# Sequence variants of a minibinder against a Xanthobacter head-tail adaptor protein

The target is a head-tail adaptor protein from Xanthobacter.

Target sequence: MSAIAALRQRLTHQTCVDLADGAGGTSHAFLSVEQMWGAVETVATEFGVSEERPRAAHGVRITVRAPHTIAPGDRLLLGARVFQVEAVTDADGRGRFSRCHCREEQP

Starting binder sequence: SSFRFKRNGNTYSIEVKGDTVTVTLIDKNGNKTVLGTMSKKEFKKAARKGRFEGLKWPGSPSHRRILEQIFVAAAVHMFGDLSSAQERMLRAN

A model of the two together, with the target as the first chain:
Amino acid sequence: MSAIAALRQRLTHQTCVDLADGAGGTSHAFLSVEQMWGAVETVATEFGVSEERPRAAHGVRITVRAPHTIAPGDRLLLGARVFQVEAVTDADGRGRFSRCHCREEQP
Amino acid sequence: SSFRFKRNGNTYSIEVKGDTVTVTLIDKNGNKTVLGTMSKKEFKKAARKGRFEGLKWPGSPSHRRILEQIFVAAAVHMFGDLSSAQERMLRAN
């Protein structure tokens, strides 16, 4: 499992929470709850004919070791890079590693 | 003020009203169970330790530990002056 053994990037997992303010409104926030090692891979995307389209967000796959608490709607951070988690799937077919399907947000 | 988060279909709510912190579990069916009530001082003390012994924890010890990590993060957000507890929690993972 050499690709999985290369989990060398330090990620911060943020969970999405709902905050209720004193005025009766609610807002969403992200709390850092754990750190883990992972591998971040950019997913190649098919662009139309314009090079300018892809700047808003792009696909990223992140592999981490199970168990973890990452769920869709959460974020993963690598330094200043922010990854919105859209799905979490089994990476190895045996439940030892998870693949997080993410969209990277640009600052 | 209050915090809510979901894990495995359950919603956990930490509500502060006055000096009282109430922790509630809301299951998939909407049933509410109060896991415990404590003062703000007691909640902060538990967060600094990384352990919330005064709550009626559901599930296994490993499940409890993950929830306690989230509760420490919530306490840091709500009360601010717990940075060493947050650092310990993050480094332990």

All structures and binding outcomes described here are computed predictions, not measurements.

## 1. S2D

S2D seems to leave predicted affinity intact. The mutation puts a negative charge on the binder's first strand, but neither sequence is placed reliably on the target, so contacts cannot be compared. The starting sequence remains the working design.

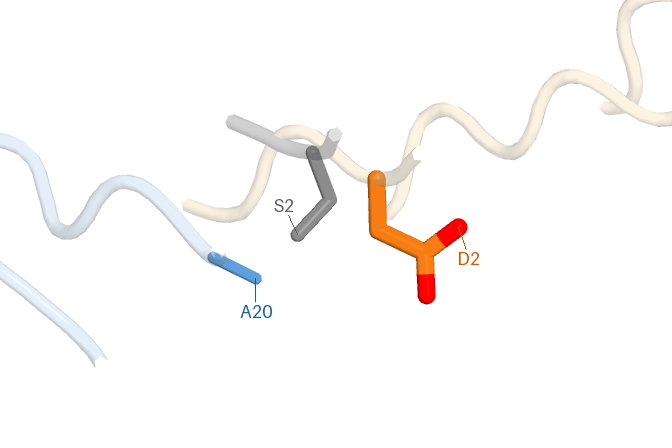
Binder mutation S2D near target A20, with the old side chain in gray, the new one in orange and the target in blue. Each close-up shows one of several predicted models, with close polar atoms joined by dashes; the text follows the consensus of the predictions, so the two can differ.

## 2. Q69W+H77N

Q69W+H77N is predicted to destabilize the complex with the target. The binder's second helix gains a bulky indole at one position and trades a histidine ring for a small amide at another. There is still no dependable pose from which to explain the decline, and both mutations are dropped.

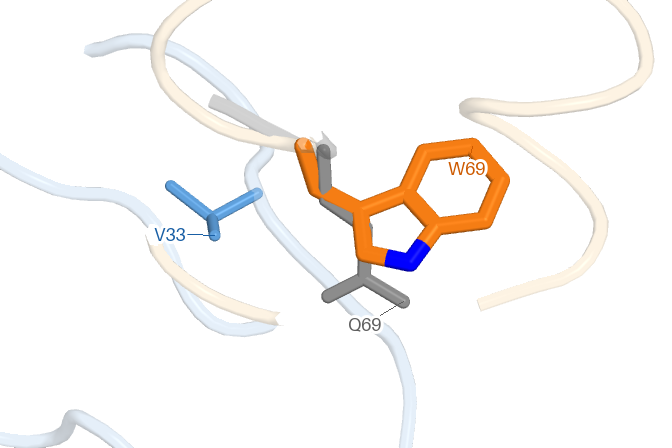
Binder mutation Q69W, shown with target V33.

## 3. F3I

Set against the working design, the F3I variant shows far superior predicted binding. The binder now takes a defined pose, with I3 of its first strand resting against target V17 and L19. A branched aliphatic side chain probably fits this hydrophobic strand surface better than a broad aromatic ring does. F3I is carried forward.

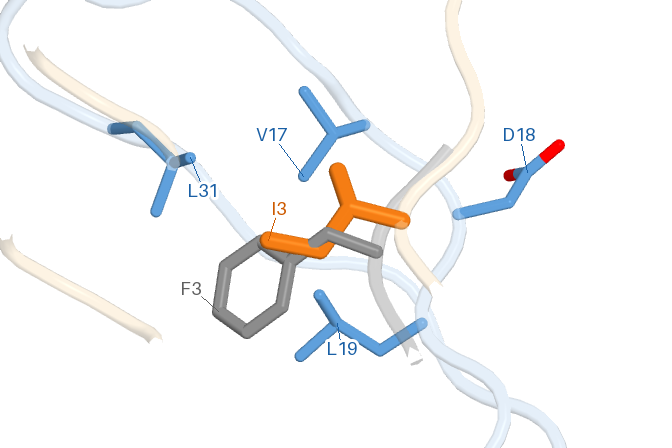
Binder mutation F3I beside target V17, D18, L19 and L31.

## 4. S2F

Predicted affinity for S2F marks a decline from the working design. Binder S2 makes a main-chain hydrogen bond with the backbone of target A20, and F2 keeps that bond while also packing against A20. These contacts do not explain the loss, although they show that added packing need not help. S2 is retained.

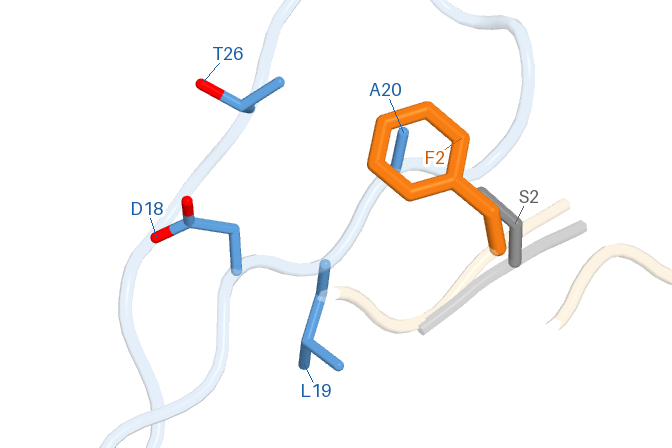
Binder mutation S2F with target D18, L19, A20 and T26.

## 5. Q69F+A73L

Q69F+A73L seems to diminish predicted affinity greatly. In the working design's second helix, Q69 hydrogen-bonds to target E34 and A73 lies against target V33, whereas the variant has no reliable pose. Phenylalanine cannot make that hydrogen bond, and leucine may be too large for the space alanine occupies. Either could be responsible, and neither is kept.

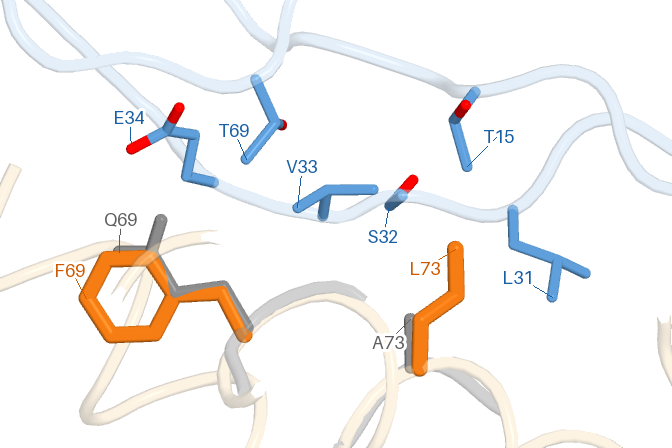
Binder mutations Q69F+A73L, laid onto the earlier design's pose, with target residues including V33, E34 and T69.

## 6. S1M+S2R

S1M+S2R leaves the modelled stability of the complex essentially unchanged. At the binder's N-terminus, S1 contacts target D21, while M1 only grazes target A20. R2 preserves the backbone hydrogen bond to A20 and adds some packing there. Because that bond uses main-chain atoms, it can plausibly survive very different side chains. The working design stays as it is.

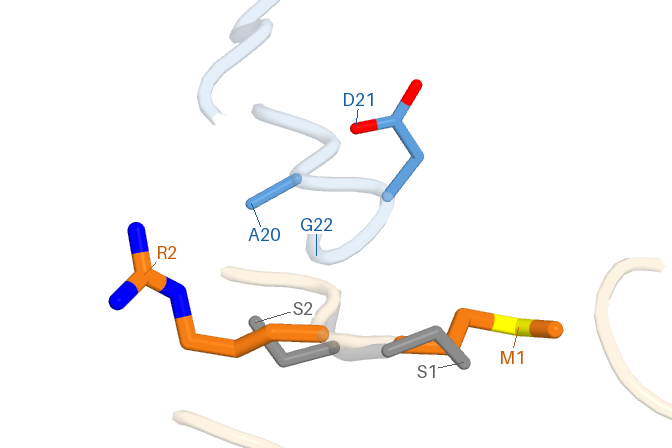
Binder mutations S1M+S2R near target A20, D21 and G22.

## 7. R7S

Compared with the working design, R7S is far inferior in predicted binding. From the first strand, binder R7 hydrogen-bonds to target T15 and the backbone of target T69, lies against A71 and forms a salt bridge with D74. Serine scarcely reaches target T69. The loss of arginine's length and charged head probably outweighs a new contact between binder F5 and target V17. R7 is retained.

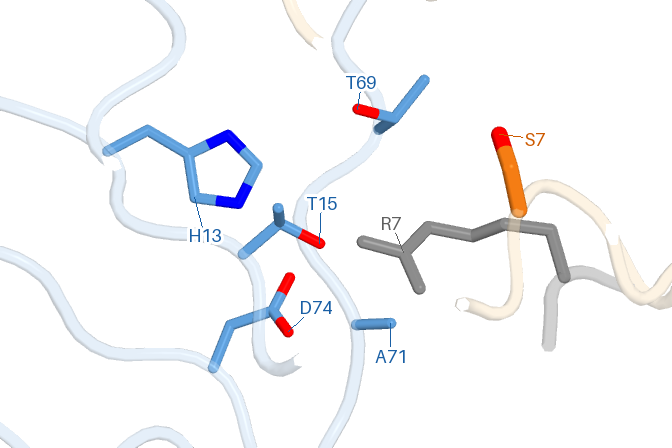
Binder mutation R7S with target H13, T15, T69, A71 and D74.

## 8. Q69K

The computed affinity of Q69K is an improvement over the working design. On the second helix, glutamine's hydrogen bond to target E34 gives way to a lysine salt bridge and packing against the same residue. Pairing a positive charge with this carboxylate is the likely benefit, although binder N93 also gains a hydrogen bond to the backbone of target Q35. Q69K joins F3I in the working design.

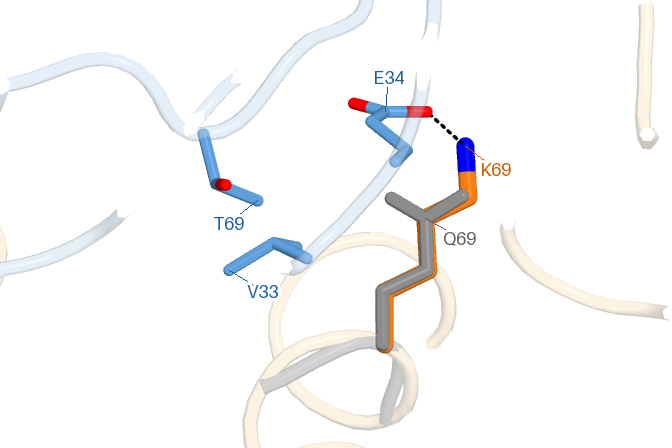
Binder mutation Q69K beside target V33, E34 and T69.

## 9. S2K

S2K appears to leave modelled affinity intact. Like serine, lysine at this strand position makes only the backbone hydrogen bond with target A20. Its charge finds no target partner, which may be why it adds nothing. The mutation is not adopted.

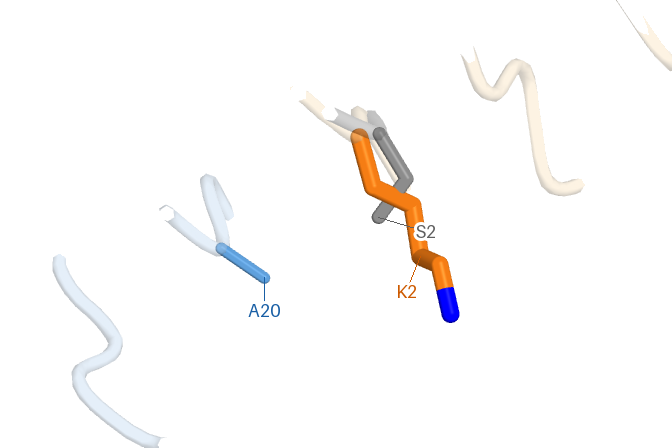
Binder mutation S2K next to target A20.

## 10. R4I+K69M

The predicted outcome of R4I+K69M is a strongly destabilized complex. Binder I4 keeps the backbone hydrogen bond that R4 makes with target D18. M69 touches target E34 and T69 but cannot form lysine's salt bridge. Elsewhere, binder I70 loses contact with target T69, and binder F5 reaches target V17. The missing charge pair is a plausible cause, but R4I may contribute, and both mutations are dropped.

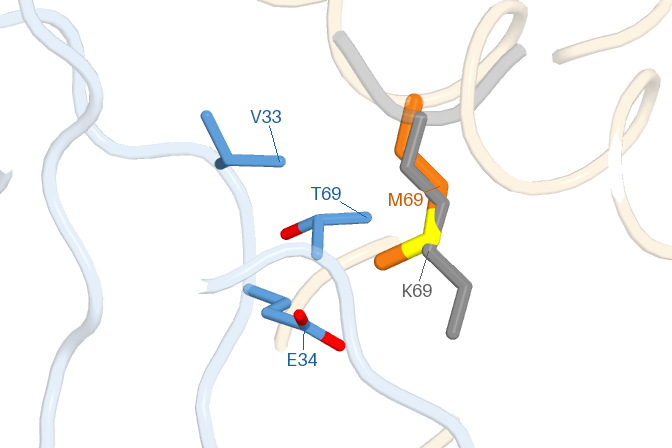
Binder mutation K69M with target V33, E34 and T69.

## 11. K69M+L90N

When K69M+L90N is set against the working design, its computed binding is far inferior. M69 leaves target E34 for L31 and V33. On the third helix, N90 makes no lasting contact, whereas L90 covers target S32, E34 and Q35.

The pose also shifts. Binder R4 now pairs with the backbone of target A20 instead of D18, taking the place of binder S2, and I3 trades target V17 for D21. Losing two helical anchors together may let the strand slip out of register. Neither mutation is kept.

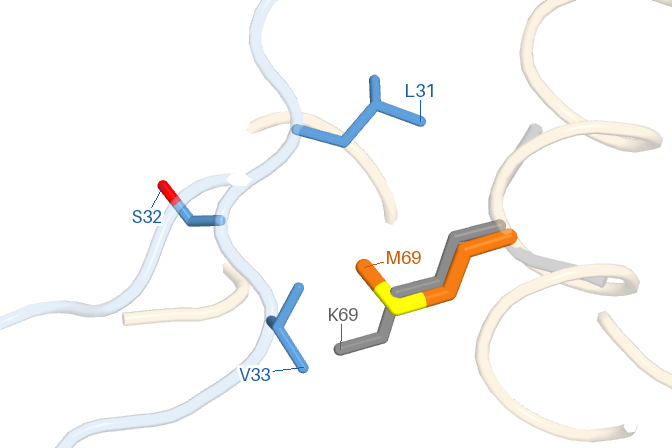
Binder mutation K69M with target L31, S32 and V33, the old binder laid onto the new pose.

## 12. S1I

For S1I, predicted affinity declines from that of the working design. Both serine and isoleucine merely brush target A20 and D21, so the local contacts offer no explanation. At the other end of the chain, binder N93 loses its hydrogen bond to the backbone of target Q35, though any link is uncertain. S1 stays.

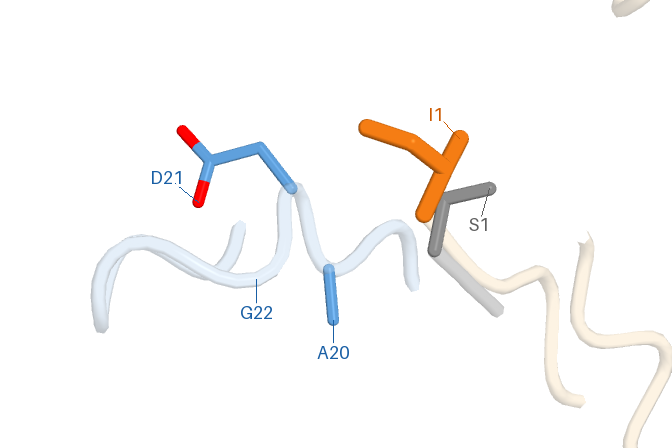
Binder mutation S1I near target A20, D21 and G22.

## 13. H77M

H77M seems to diminish computed affinity. Both side chains reach from the second helix to target L19 and L31, and the variant even adds contacts from binder A73 to target L31 and from binder L90 to target V33. A flat, rigid ring may suit these leucines better than a flexible chain, but the contacts alone do not account for the result. H77 is retained.

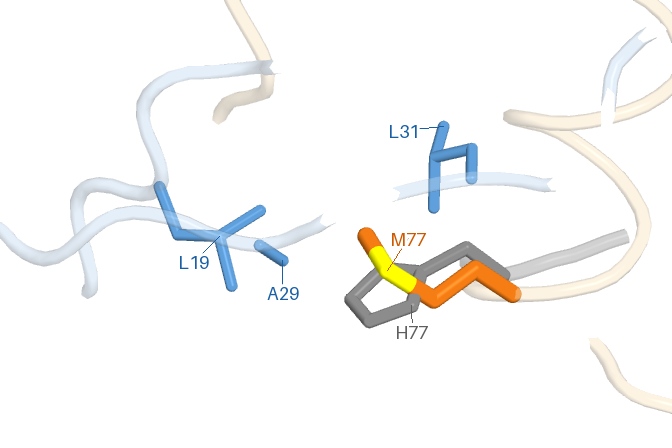
Binder mutation H77M beside target L19, A29 and L31.

## 14. K69L+N93Q

K69L+N93Q is expected to destabilize the complex severely. The salt bridge from K69 to target E34 and the hydrogen bond from the C-terminal N93 to the backbone of target Q35 both give way to glancing contacts. Binder A73 also loses target V33, and binder L90 loses its packing against target Q35. The helical side of the interface appears to loosen, although the two mutations' effects cannot be separated. Both are discarded.

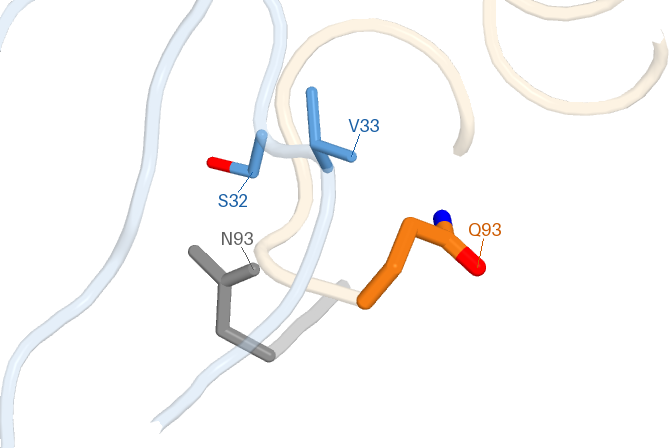
Binder mutation N93Q with target S32 and V33, the old binder laid onto the new pose.

## 15. I3L+R4Y

Beside the working design, I3L+R4Y is far inferior in modelled binding. Before the change, I3 sits against target V17 and L19, and R4 pairs with the backbone of target D18. Afterwards, the binder cannot be placed with confidence. Leucine lacks the β-branching that favors a strand, and tyrosine replaces a charged chain with a ring, so either might disturb the pairing. Neither is carried forward.

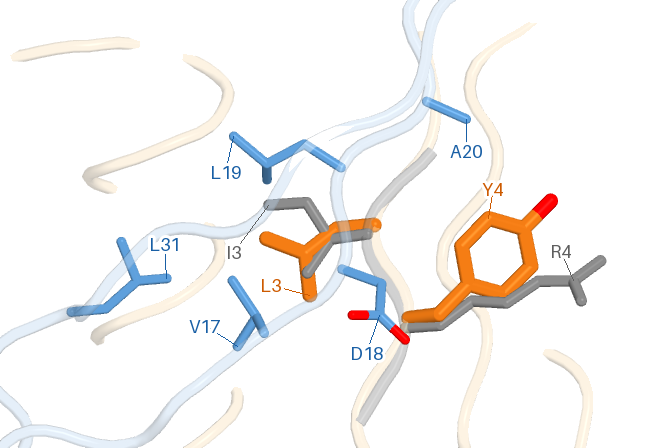
Binder mutations I3L+R4Y, laid onto the earlier design's pose, with target V17, D18, L19, A20 and L31.

## 16. G59V+I66M

Predicted affinity for G59V+I66M improves on the working design. On the second helix, I66 contacts target P67 and T69, and M66 extends this to H68 in the same loop. Binder loop position 59 has no persistent target contact as either glycine or valine. The longer, flexible methionine may follow the target loop more closely, while valine could stiffen the binder's own loop, but neither is tested alone. Both enter the working design.

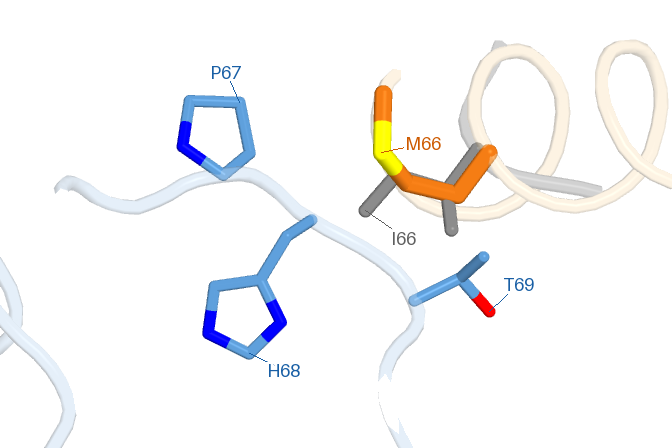
Binder mutation I66M beside target P67, H68 and T69.

## 17. S1D+L90M

S1D+L90M seems to preserve predicted affinity. Binder D1, like S1, only skims the target around A20. M90 keeps leucine's packing against target S32, E34 and Q35 and its backbone hydrogen bond to target R10, but lacks the main-chain bond with Q35. A hydrophobic residue of similar size thus appears acceptable here. The working design is unchanged.

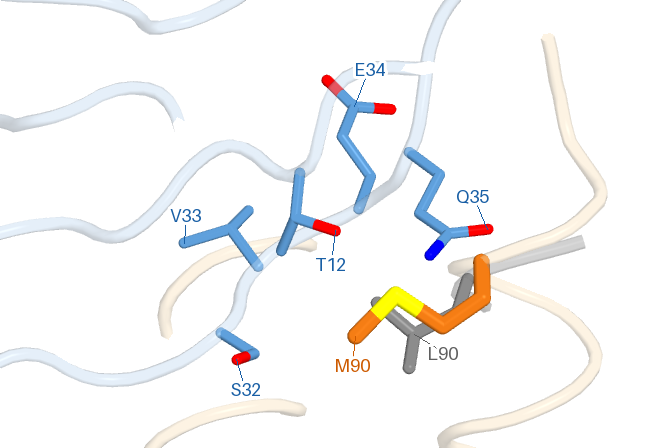
Binder mutation L90M with target T12, S32, V33, E34 and Q35.

## 18. I70Q

The modelled outcome of I70Q is a much less stable complex. From the second helix, I70 lies against target V33 and T69, whereas glutamine hydrogen-bonds to target T15. Binder R7 in turn loses its own bond to T15, its packing against target A71 and its salt bridge with target D74. The polar substitution seems both to remove a hydrophobic contact and to compete with R7, and new packing by binder F5, A73 and L90 does not compensate. I70 is retained.

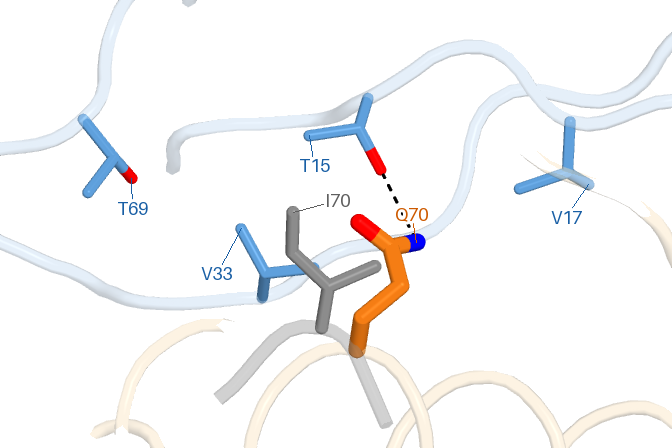
Binder mutation I70Q among target T15, V17, V33 and T69.

## 19. I3M

Set against the working design, I3M is indistinguishable in predicted binding. M3 keeps the first strand's contacts with target V17 and L19 and also reaches L31. Binder F5 and A73 gain contacts with target V17 and L31, respectively, while binder H77 loses target L19. Packing seems to be redistributed over the same hydrophobic patch without net benefit, and I3 stays.

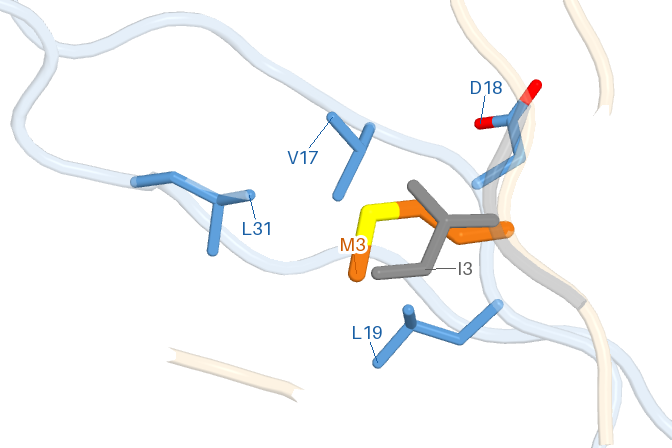
Binder mutation I3M beside target V17, D18, L19 and L31.

## The final design and the target's preferences

The best design of the series carries F3I+G59V+I66M+Q69K. Its interface is modelled with confidence, and it is predicted to bind far better than the starting sequence.

Final binder sequence: SSIRFKRNGNTYSIEVKGDTVTVTLIDKNGNKTVLGTMSKKEFKKAARKGRFEGLKWPVSPSHRRMLEKIFVAAAVHMFGDLSSAQERMLRAN

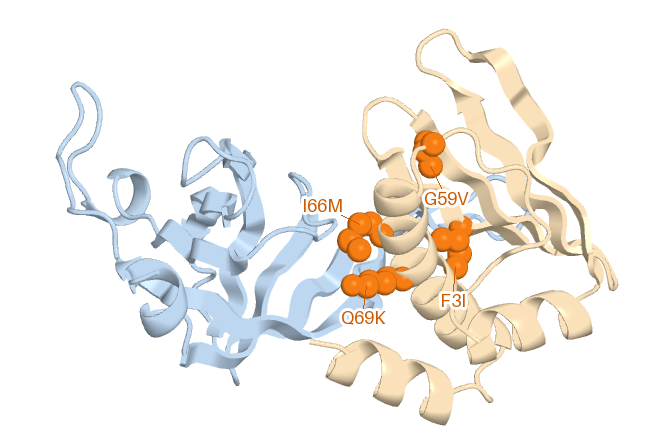
The whole final complex, with the target in pale blue, the binder in pale orange and side chains that differ from the start as orange spheres.

The predictions favor a binder strand whose positions 2 and 4 pair with the backbone of target A20 and D18. Between them, position 3 does well with isoleucine or methionine against target V17 and L19, and poorly with phenylalanine. Leucine there fares badly too, but is tested only alongside R4Y. Position 7 favors arginine, which reaches target T15, T69, A71 and D74.

On the helices, the predictions favor lysine at binder position 69 opposite target E34, isoleucine at 70 against target V33 and T69, and histidine at 77 over target L19 and L31. Evidence from paired mutations also supports methionine at 66 on the target's P67–T69 loop (together with valine at 59), a small residue at 73 against target V33, and leucine or methionine at 90 over target S32, E34 and Q35.

The predictions argue against shortening binder R7 or making I70 polar. Every variant with a hydrophobic residue at binder position 69 also loses ground, although each carries a second mutation. At binder positions 1 and 2, no substitution tried improves predicted binding, and S1I and S2F weaken it.